# Shaping a nanobody against YhjD

How can a few protein loops grip a surface where greasy side chains lie among long, positively charged ones? This site on YhjD posed that problem. Its helices presented nonpolar residues such as P19, M20 and I24 alongside R27, K63 and R104, while a neighboring strand offered backbone groups for hydrogen bonding.

Every structure and outcome described here was computed, and none was measured.

Target sequence: MTRLSRIQLQMMEQAIFLPMVISILNRDLAHLKEHQPFKLNEPYIQLVTFTLKEAQKELYQLKQDLRKEKMKVQQIEHDEGFTTYLFVMDGYEEKHKYFNPRIRHRVEELLTYYFLHQEK

Starting nanobody: QVKLQQSGGGLVQPGGSLRLSCAASESVLDVNTVGWYRQAPGNQRELVATINSLDVTNYADSVKGRFTISRDNAKNTVYLQMNNLEPGDTAVYYCNLVENIPFLDPEDYWGQGTQVTVSS

This is the structural model for those sequences.
Amino acid sequence: MTRLSRIQLQMMEQAIFLPMVISILNRDLAHLKEHQPFKLNEPYIQLVTFTLKEAQKELYQLKQDLRKEKMKVQQIEHDEGFTTYLFVMDGYEEKHKYFNPRIRHRVEELLTYYFLHQEK
Amino acid sequence: QVKLQQSGGGLVQPGGSLRLSCAASESVLDVNTVGWYRQAPGNQRELVATINSLDVTNYADSVKGRFTISRDNAKNTVYLQMNNLEPGDTAVYYCNLVENIPFLDPEDYWGQGTQVTVSS
């Protein structure tokens, strides 16, 4: 049960998942450049590079919006099955526990979205 | 793949100040948790301070109020400002970057270490 509005919850969750997407893209880009695993590698390198830049722009804007709304997110617990985040707003805190496979699914959906919707 | 290059440190009298720096070879500090650890001879490496991707900080009790962690993403550098130093702060200080992706194997990156000596 949460006191967050739907928009506040979306911002908090994006603050969790978008940094993970960017970290994965950084690892994938390094892998592509080092190992060149495909027959034609440059299109994949360009796709990942462009996607990374767009995700970084969105993270910058998200950080500005979070600061304006006095919102913070922090991982506070992690085990094999679950990860717990502390959602902090001006004068208020909530704990949110996520099933780790669901985190994976959400990050995959977000990354897929960025790959498939690369306009501007 | 990520390289962390430390600088700063040295010999200082009790009550003095030092600023440690840790520069990353890639723009990864703004999406990961970065921290400082220290290890004195004969002791285990202990946490000093962390800062996450959203600028939430945590400090060991022994350094609260005296040390400040900060980050300059434009320079890909994290800092540890150490004030009011005590002989008990003498240690090798290490910066650390941790990727917080719950469904992947963790990747840790460490700087080379910087000696801080506080002598009367």
């Amino acid at each position: 049960m949460t006191r967050l509005s739907r928009i506040q919850l979306q911002m908090m969750e994006q603050a969790i998942f978008l940094p993970m997407v960017i970290s994965i893209l950084n690892r994938d880009l390094a892998h592509l450049k080092e190992h060149q695993p495909f027959k034609l590698n440059e299109p994949y390198i360009q796709l990942v590079t462009f996607t990374l830049k767009e995700a970084q722009k969105e993270l910058y804007q998200l950080k500005q919006d979070l600061r304006k709304e006095k919102m913070k997110v922090q991982q506070i617990e992690h085990d094999e099955g679950f990860t717990t985040y502390l959602f902090v707003m001006d004068g208020y805190e909530e704990k949110h526990k996520y099933f780790n496979p669901r985190i994976r699914h959400r990050v995959e959906e977000l990354l897929t979205y960025y790959f498939l919707h690369q306009e501007k | 793949q990520v390289k962390l290059q430390q600088s700063g440190g040295g010999l200082v009298q009790p009550g003095g100040s030092l600023r440690l720096s840790c520069a990353a070879s890639e723009s990864v500090l703004d999406v990961n948790t970065v921290g400082w650890y220290r290890q004195a001879p004969g002791n285990q490496r202990e946490l000093v301070a962390t800062i996450n991707s959203l600028d939430v900080t945590n400090y060991a009790d022994s350094v609260k109020g005296r040390f400040t962690i900060s980050r300059d993403n434009a320079k890909n550098t994290v800092y540890l400002q150490m004030n009011n130093l005590e002989p008990g702060d003498t240690a090798v200080y290490y910066c650390n970057l941790v990727e917080n992706i719950p469904f992947l194997d963790p990747e840790d990156y460490w700087g080379q270490g910087t000696q801080v000596t506080v002598s009367s």

Residues are numbered sequentially along each chain, without an antibody numbering scheme. At the start, the binder's CDR1 loop rested on target P19 and I22, CDR2 reached the strand around target V73, and CDR3 covered target M20, I24 and I103. All mutations were in the binder. Each candidate was made from the best design so far, compared with it, and carried forward only if it was predicted to be better.

## V31L and F103V

In the model, V31L with F103V appeared to leave the binder far worse at binding the target. Binder V31 had rested on target P19 and I22, and F103 had nestled among target I24, I103, R104 and V107. The candidate could not be placed reliably. Shrinking the ring plausibly stripped away nonpolar contact, although the leucine may have contributed.

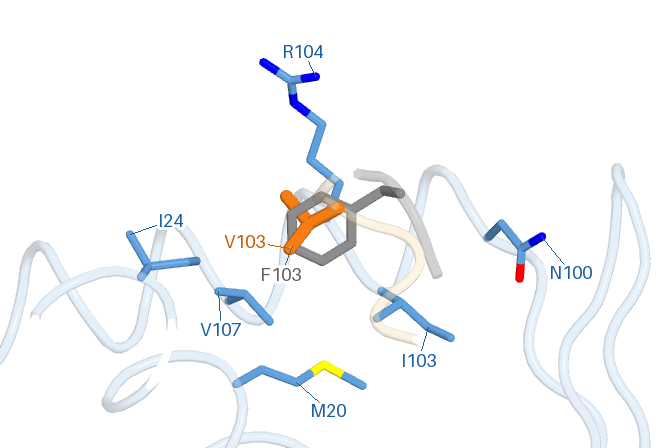
F103V near target I24, I103, R104 and V107, with the old side chain gray, the new one orange and target residues blue. In every panel, a dashed line is a polar contact in that particular model; a bond that most other predictions lack is treated as absent in the text.

## E99R and D105W

The candidate carrying E99R and D105W was predicted to bind far more weakly than the best design so far. Binder E99 had formed a salt bridge with target R27, which D105 only grazed. No dependable pose emerged. Charge repulsion from the arginine or crowding by the tryptophan could have been responsible.

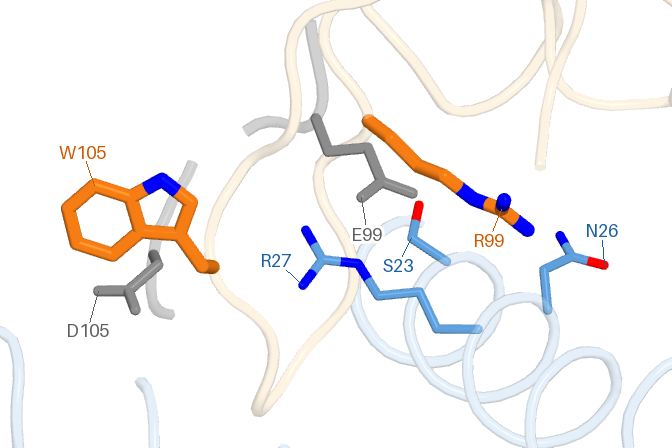
E99R and D105W laid onto the earlier design's pose, near target S23, N26 and R27.

## N32T and N52P

Modeling suggested that, upon N32T and N52P, the binder lost affinity. Binder N32 had only brushed target S23, whereas N52 had hydrogen-bonded to the backbone of target V73. Neither replacement kept a steady contact, though binder I101 gained one with target S23. Proline cannot donate a hydrogen bond, making it the likelier cause.

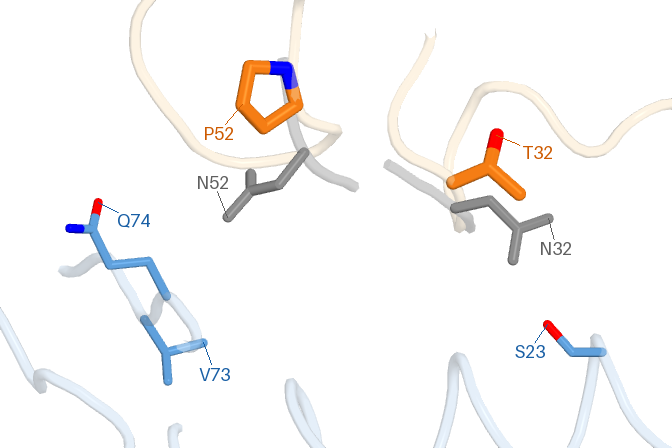
N32T and N52P near target S23, V73 and Q74.

## L104F and D105V

L104F with D105V appeared to leave predicted binding about the same. The phenylalanine lay against target I24 just as leucine had, suggesting room for either nonpolar shape, and the valine gave up only a faint touch on target R27. Elsewhere, binder D55 gained a salt bridge with target R67, while P102 lost contact with target T83.

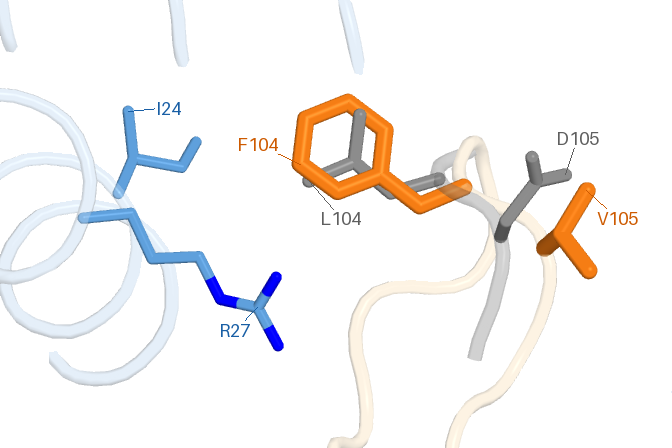
L104F and D105V near target I24 and R27.

## V28A and D105T

The candidate with V28A and D105T was predicted to bind more tightly, and it became the best design so far. Binder position 28 made no steady target contact before or after, and T105 skimmed target R27 as the aspartate had. The contacts did not explain the gain.

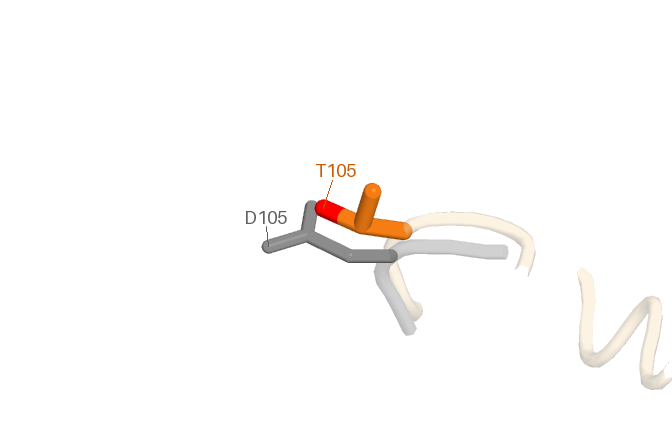
D105T, with no target residue close enough to be drawn.

## D55S

Upon D55S, the modeled binder lost affinity. The aspartate had sat at the fringe of target K63 and R67, and the serine made no lasting contact. Opposite charges attract even without close packing, so the acid may have helped from a distance.

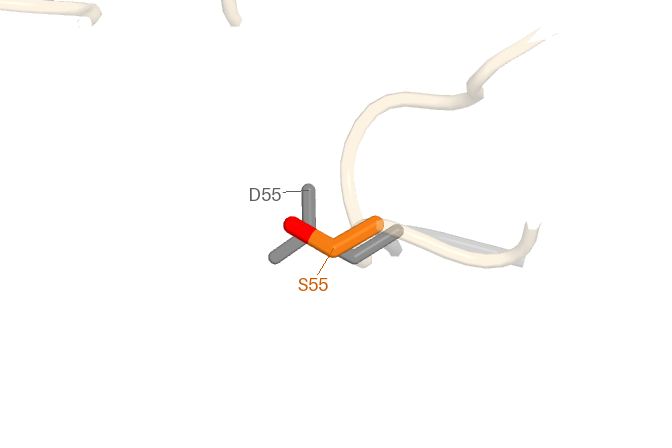
D55S, with the old binder laid onto the new pose and no target residue close enough to be drawn.

## E99V and N100T

In the model, E99V with N100T left binding neither clearly better nor worse. Binder E99 had hydrogen-bonded to target S23 and formed a salt bridge with R27, whereas valine merely brushed both. Binder position 100 kept a light touch on target Q75 but lost that on H78. The salt bridge seemed dispensable, perhaps because water competed for its charges.

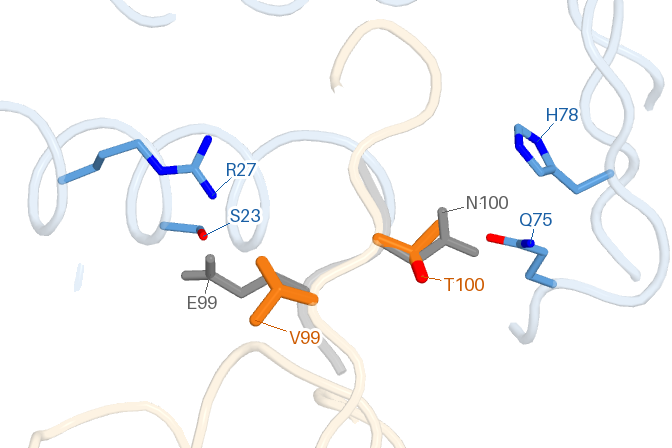
E99V and N100T near target S23, R27, Q75 and H78.

## V31P and L54K

With V31P and L54K, predicted binding was far weaker. Binder position 31 lost its hold on target P19, I22 and S23. L54 had lain among target A15, L66 and V73, but the lysine instead hydrogen-bonded to the backbone of target I76. The pose shifted, and binder S53 and V56 lost their contacts with target K63 and K72. Either a constrained CDR1 backbone or a charge in a greasy patch could have dislodged it.

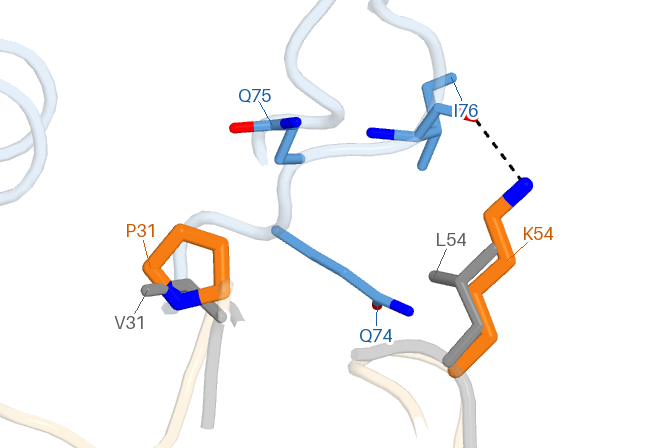
V31P and L54K near target Q74, Q75 and I76, with the old binder laid onto the new pose.

## S53H

Modeling suggested that the binder gained affinity upon S53H, and this candidate became the best design so far. Like serine, the histidine touched target P19 and hydrogen-bonded through its backbone to target K63. It also leaned against K63 and added a hydrogen bond to the backbone of target A15. A larger, polar ring apparently filled available space while finding a partner.

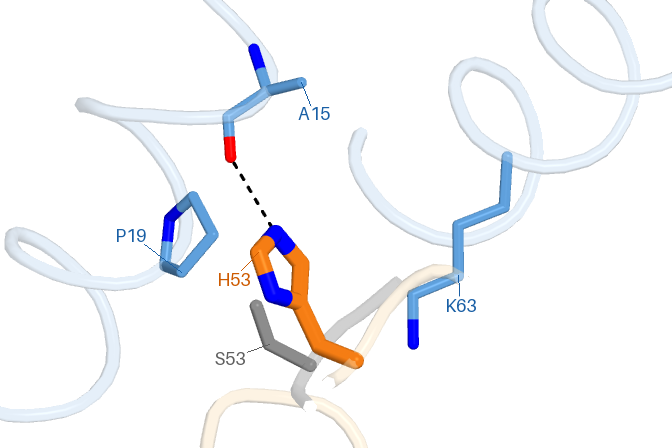
S53H near target A15, P19 and K63.

## E99H

E99H appeared to leave the binder's predicted grip about unchanged. The salt bridge to target R27 gave way to a glancing contact. With no second mutation involved, this was clearer evidence that the charge pair contributed little overall.

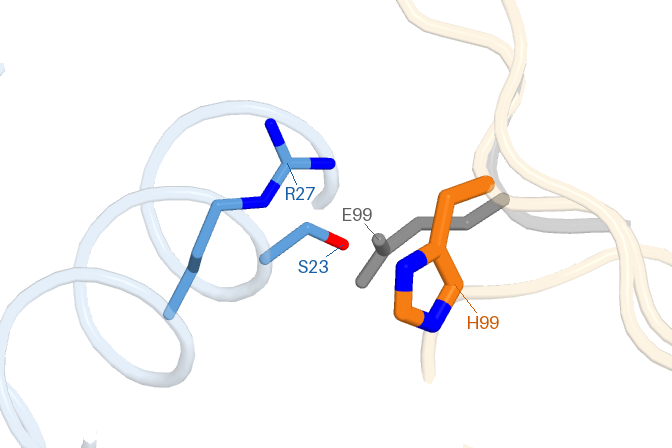
E99H near target S23 and R27.

## L54Q

The L54Q candidate was predicted to bind far more weakly. Leucine had fitted against target K63, L66, K72 and V73. Glutamine kept the packing with K72 only and hydrogen-bonded to the backbones of target M71 and V73, while binder N100 lost its hydrogen bond to target Q75. The new polar bonds apparently could not replace a well-fitted hydrocarbon side chain.

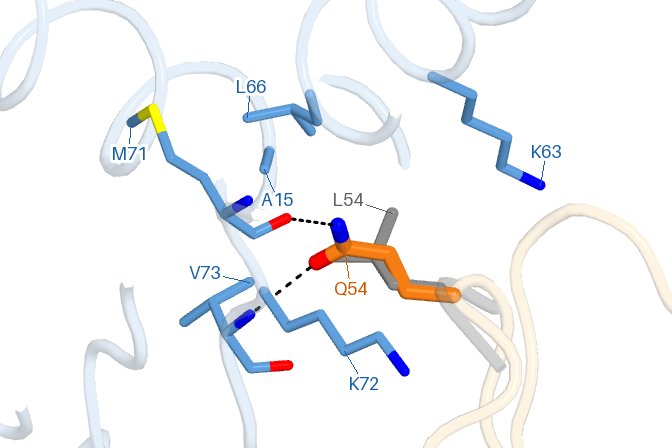
L54Q near target K63, L66, M71, K72 and V73.

## N100Y and F103R

Upon N100Y and F103R, the binder lost a great deal of predicted affinity. The tyrosine rested on target Q75 where asparagine had hydrogen-bonded. The arginine abandoned the phenylalanine's contacts with target I24, I103 and V107, remaining only against the like-charged R104. Losing that nonpolar cluster was a plausible cause, though the mutations were not separated.

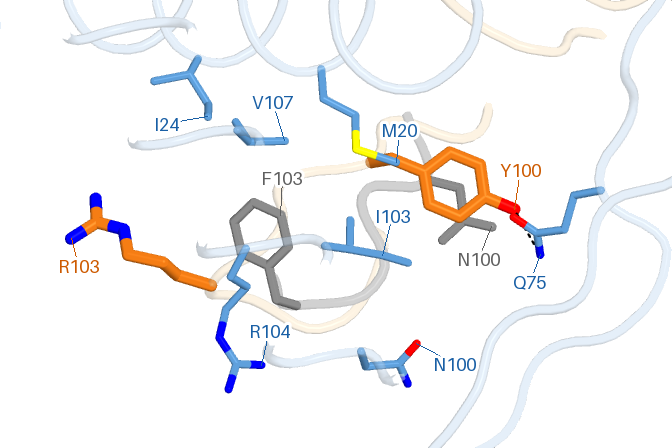
N100Y and F103R near target I24, Q75, I103, R104 and V107.

## V56P and E99F

In the model, V56P with E99F left the binder far worse at binding. Proline lost the valine's contacts with target K72 and Q74, and phenylalanine lay against target R27 without a salt bridge. CDR1 gained contacts, but binder N52 and H53 lost their hydrogen bonds to the target backbone. Since position 99 had already tolerated losing its charge, a distorted CDR2 seemed the likelier explanation.

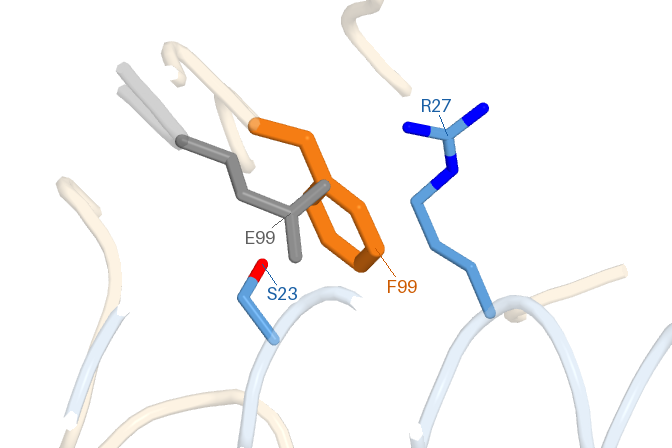
E99F near target S23 and R27.

## E99L and P102W

The candidate with E99L and P102W was computed to bind far more weakly. Binder E99 had paired with target R27, and P102 had tucked against target M20, T83 and I103. No trustworthy placement was found afterward. Tryptophan may have overfilled the proline's niche or reshaped the loop, though leucine's share was unknown.

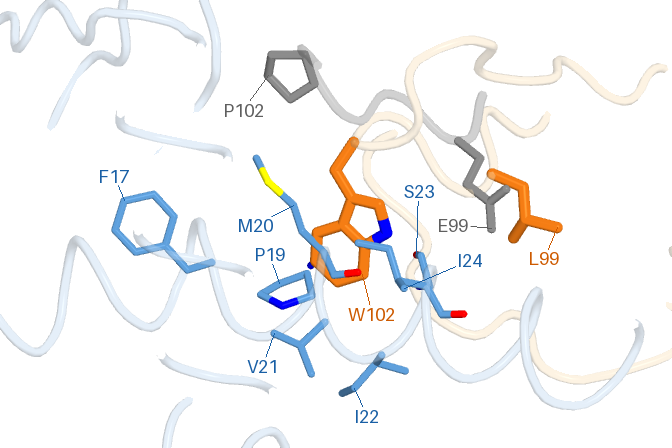
E99L and P102W laid onto the earlier design's pose, near target P19, M20, S23 and I24.

## V31Y and E99S

Modeling suggested that V31Y with E99S raised affinity, making this the best design so far. Tyrosine kept the valine's contacts with target P19 and I22, extended over S23 and hydrogen-bonded to N26. Serine traded the salt bridge with target R27 for a hydrogen bond to S23, and binder L54 lost contact with target K63. Both new side chains suited this partly polar helix face, so neither could take sole credit.

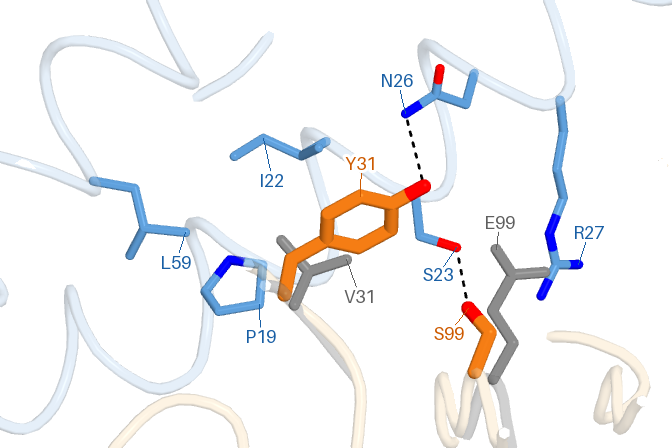
V31Y and E99S near target P19, I22, S23, N26 and R27.

## Y31S

Y31S appeared to leave the modeled binder worse at binding. Serine still touched target P19 and I22 but no longer reached S23 or N26, and binder S99 lost its hydrogen bond to target S23. This isolated mutation suggested that the tyrosine's reach mattered, since a hydroxyl on a short side chain did not suffice.

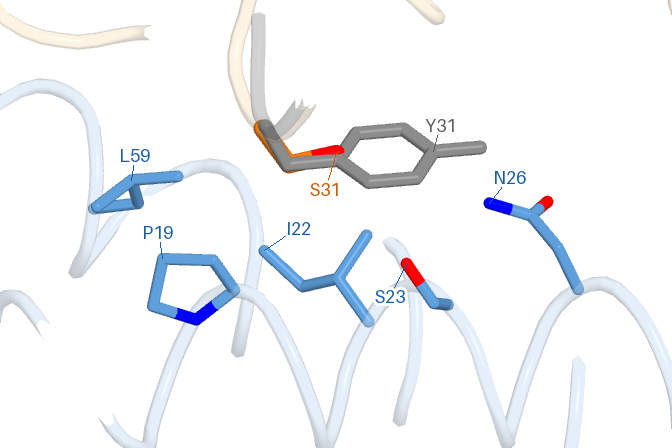
Y31S near target P19, I22, S23 and N26.

## L54F and E107Y

With L54F and E107Y, the candidate was predicted to bind far more weakly. Phenylalanine kept the contacts with target L66 and V73, added A15 and K63, and lost K72. Tyrosine stayed against target R27 but could not retain the salt bridge. Binder H53 and N58 also lost hydrogen bonds to target A15 and Q74. The bulkier ring may have displaced CDR2, the lost charge may have mattered, or both.

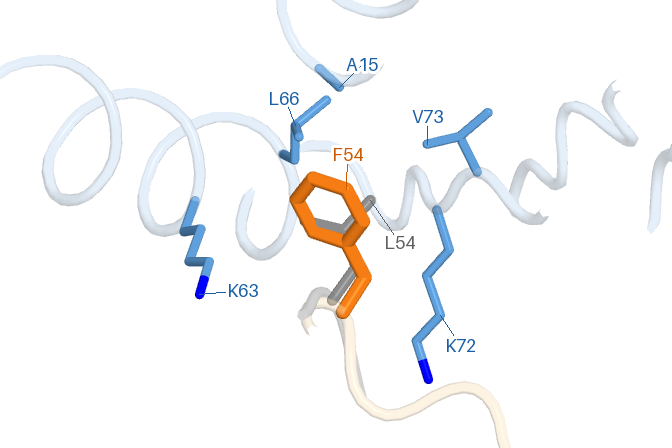
L54F near target A15, K63, L66, K72 and V73.

## D30Y

Upon D30Y, predicted affinity fell sharply. The backbone of binder D30 had hydrogen-bonded to target K63, whereas the tyrosine lay against target L59 without that bond. Binder H53 lost its hold on target K63, and L54 on target K72. New contacts, including a salt bridge from binder D55 to target K63, apparently did not compensate.

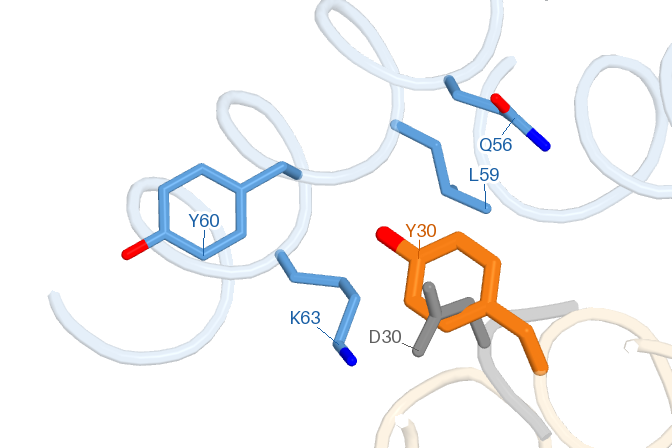
D30Y near target Q56, L59, Y60 and K63.

## D30A

In the model, D30A left the binder far worse at binding. Alanine made no steady contact, and the backbone hydrogen bond to target K63 disappeared. Binder H53, L54 and S99 lost contacts with target K63, K72 and S23, respectively. Because small and large replacements both did badly, bulk alone was an unlikely cause. The aspartate may have shaped the loop or attracted the nearby lysine.

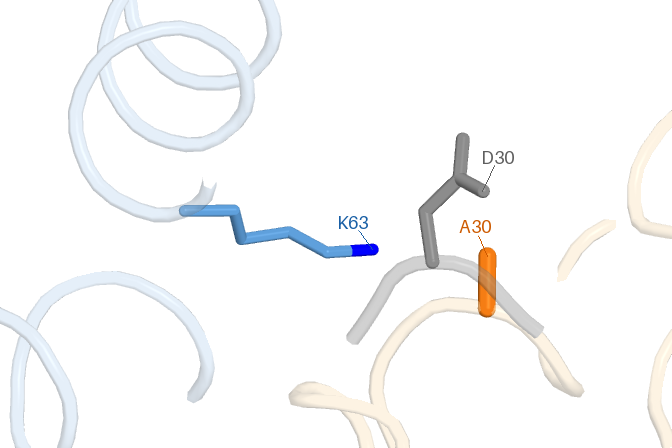
D30A near target K63.

## The final design

The best design overall carried V28A, V31Y, S53H, E99S and D105T. It was predicted to bind far better than the starting nanobody, and its interface was modeled with confidence.

Final sequence: QVKLQQSGGGLVQPGGSLRLSCAASESALDYNTVGWYRQAPGNQRELVATINHLDVTNYADSVKGRFTISRDNAKNTVYLQMNNLEPGDTAVYYCNLVSNIPFLTPEDYWGQGTQVTVSS

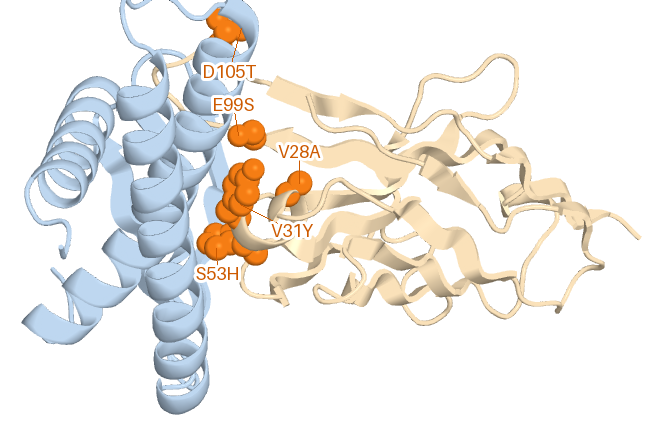
The final complex, with the target pale blue, the binder pale orange and side chains that differ from the start shown as orange spheres.

## What this target wants from a binder

The predictions favored well-fitted nonpolar side chains at the heart of the interface: binder L54 against target L66 and V73, P102 against target M20 and I103, and F103 among target I24, I103 and V107. Evidence for the latter two came only from paired mutations, as did support for binder N52 and V56 along the target strand.

Around these, the predictions favored rings that could both pack and hydrogen-bond, with binder Y31 reaching target N26 and H53 reaching the backbone of target A15. They also favored aspartates at binder positions 30 and 55, near target K63. Position 99 did not need its salt bridge and accepted serine, valine or histidine, while position 104 accepted leucine or phenylalanine.

The modeled outcomes argued against a polar side chain at binder position 54, against replacing D30, and against shrinking Y31. More tentatively, they argued against new prolines in CDR1 or CDR2, extra bulk at 54 or 102, and positive charges facing target R27 or R104. Throughout, a new contact was most promising when it left the neighboring packing and hydrogen bonds largely in place.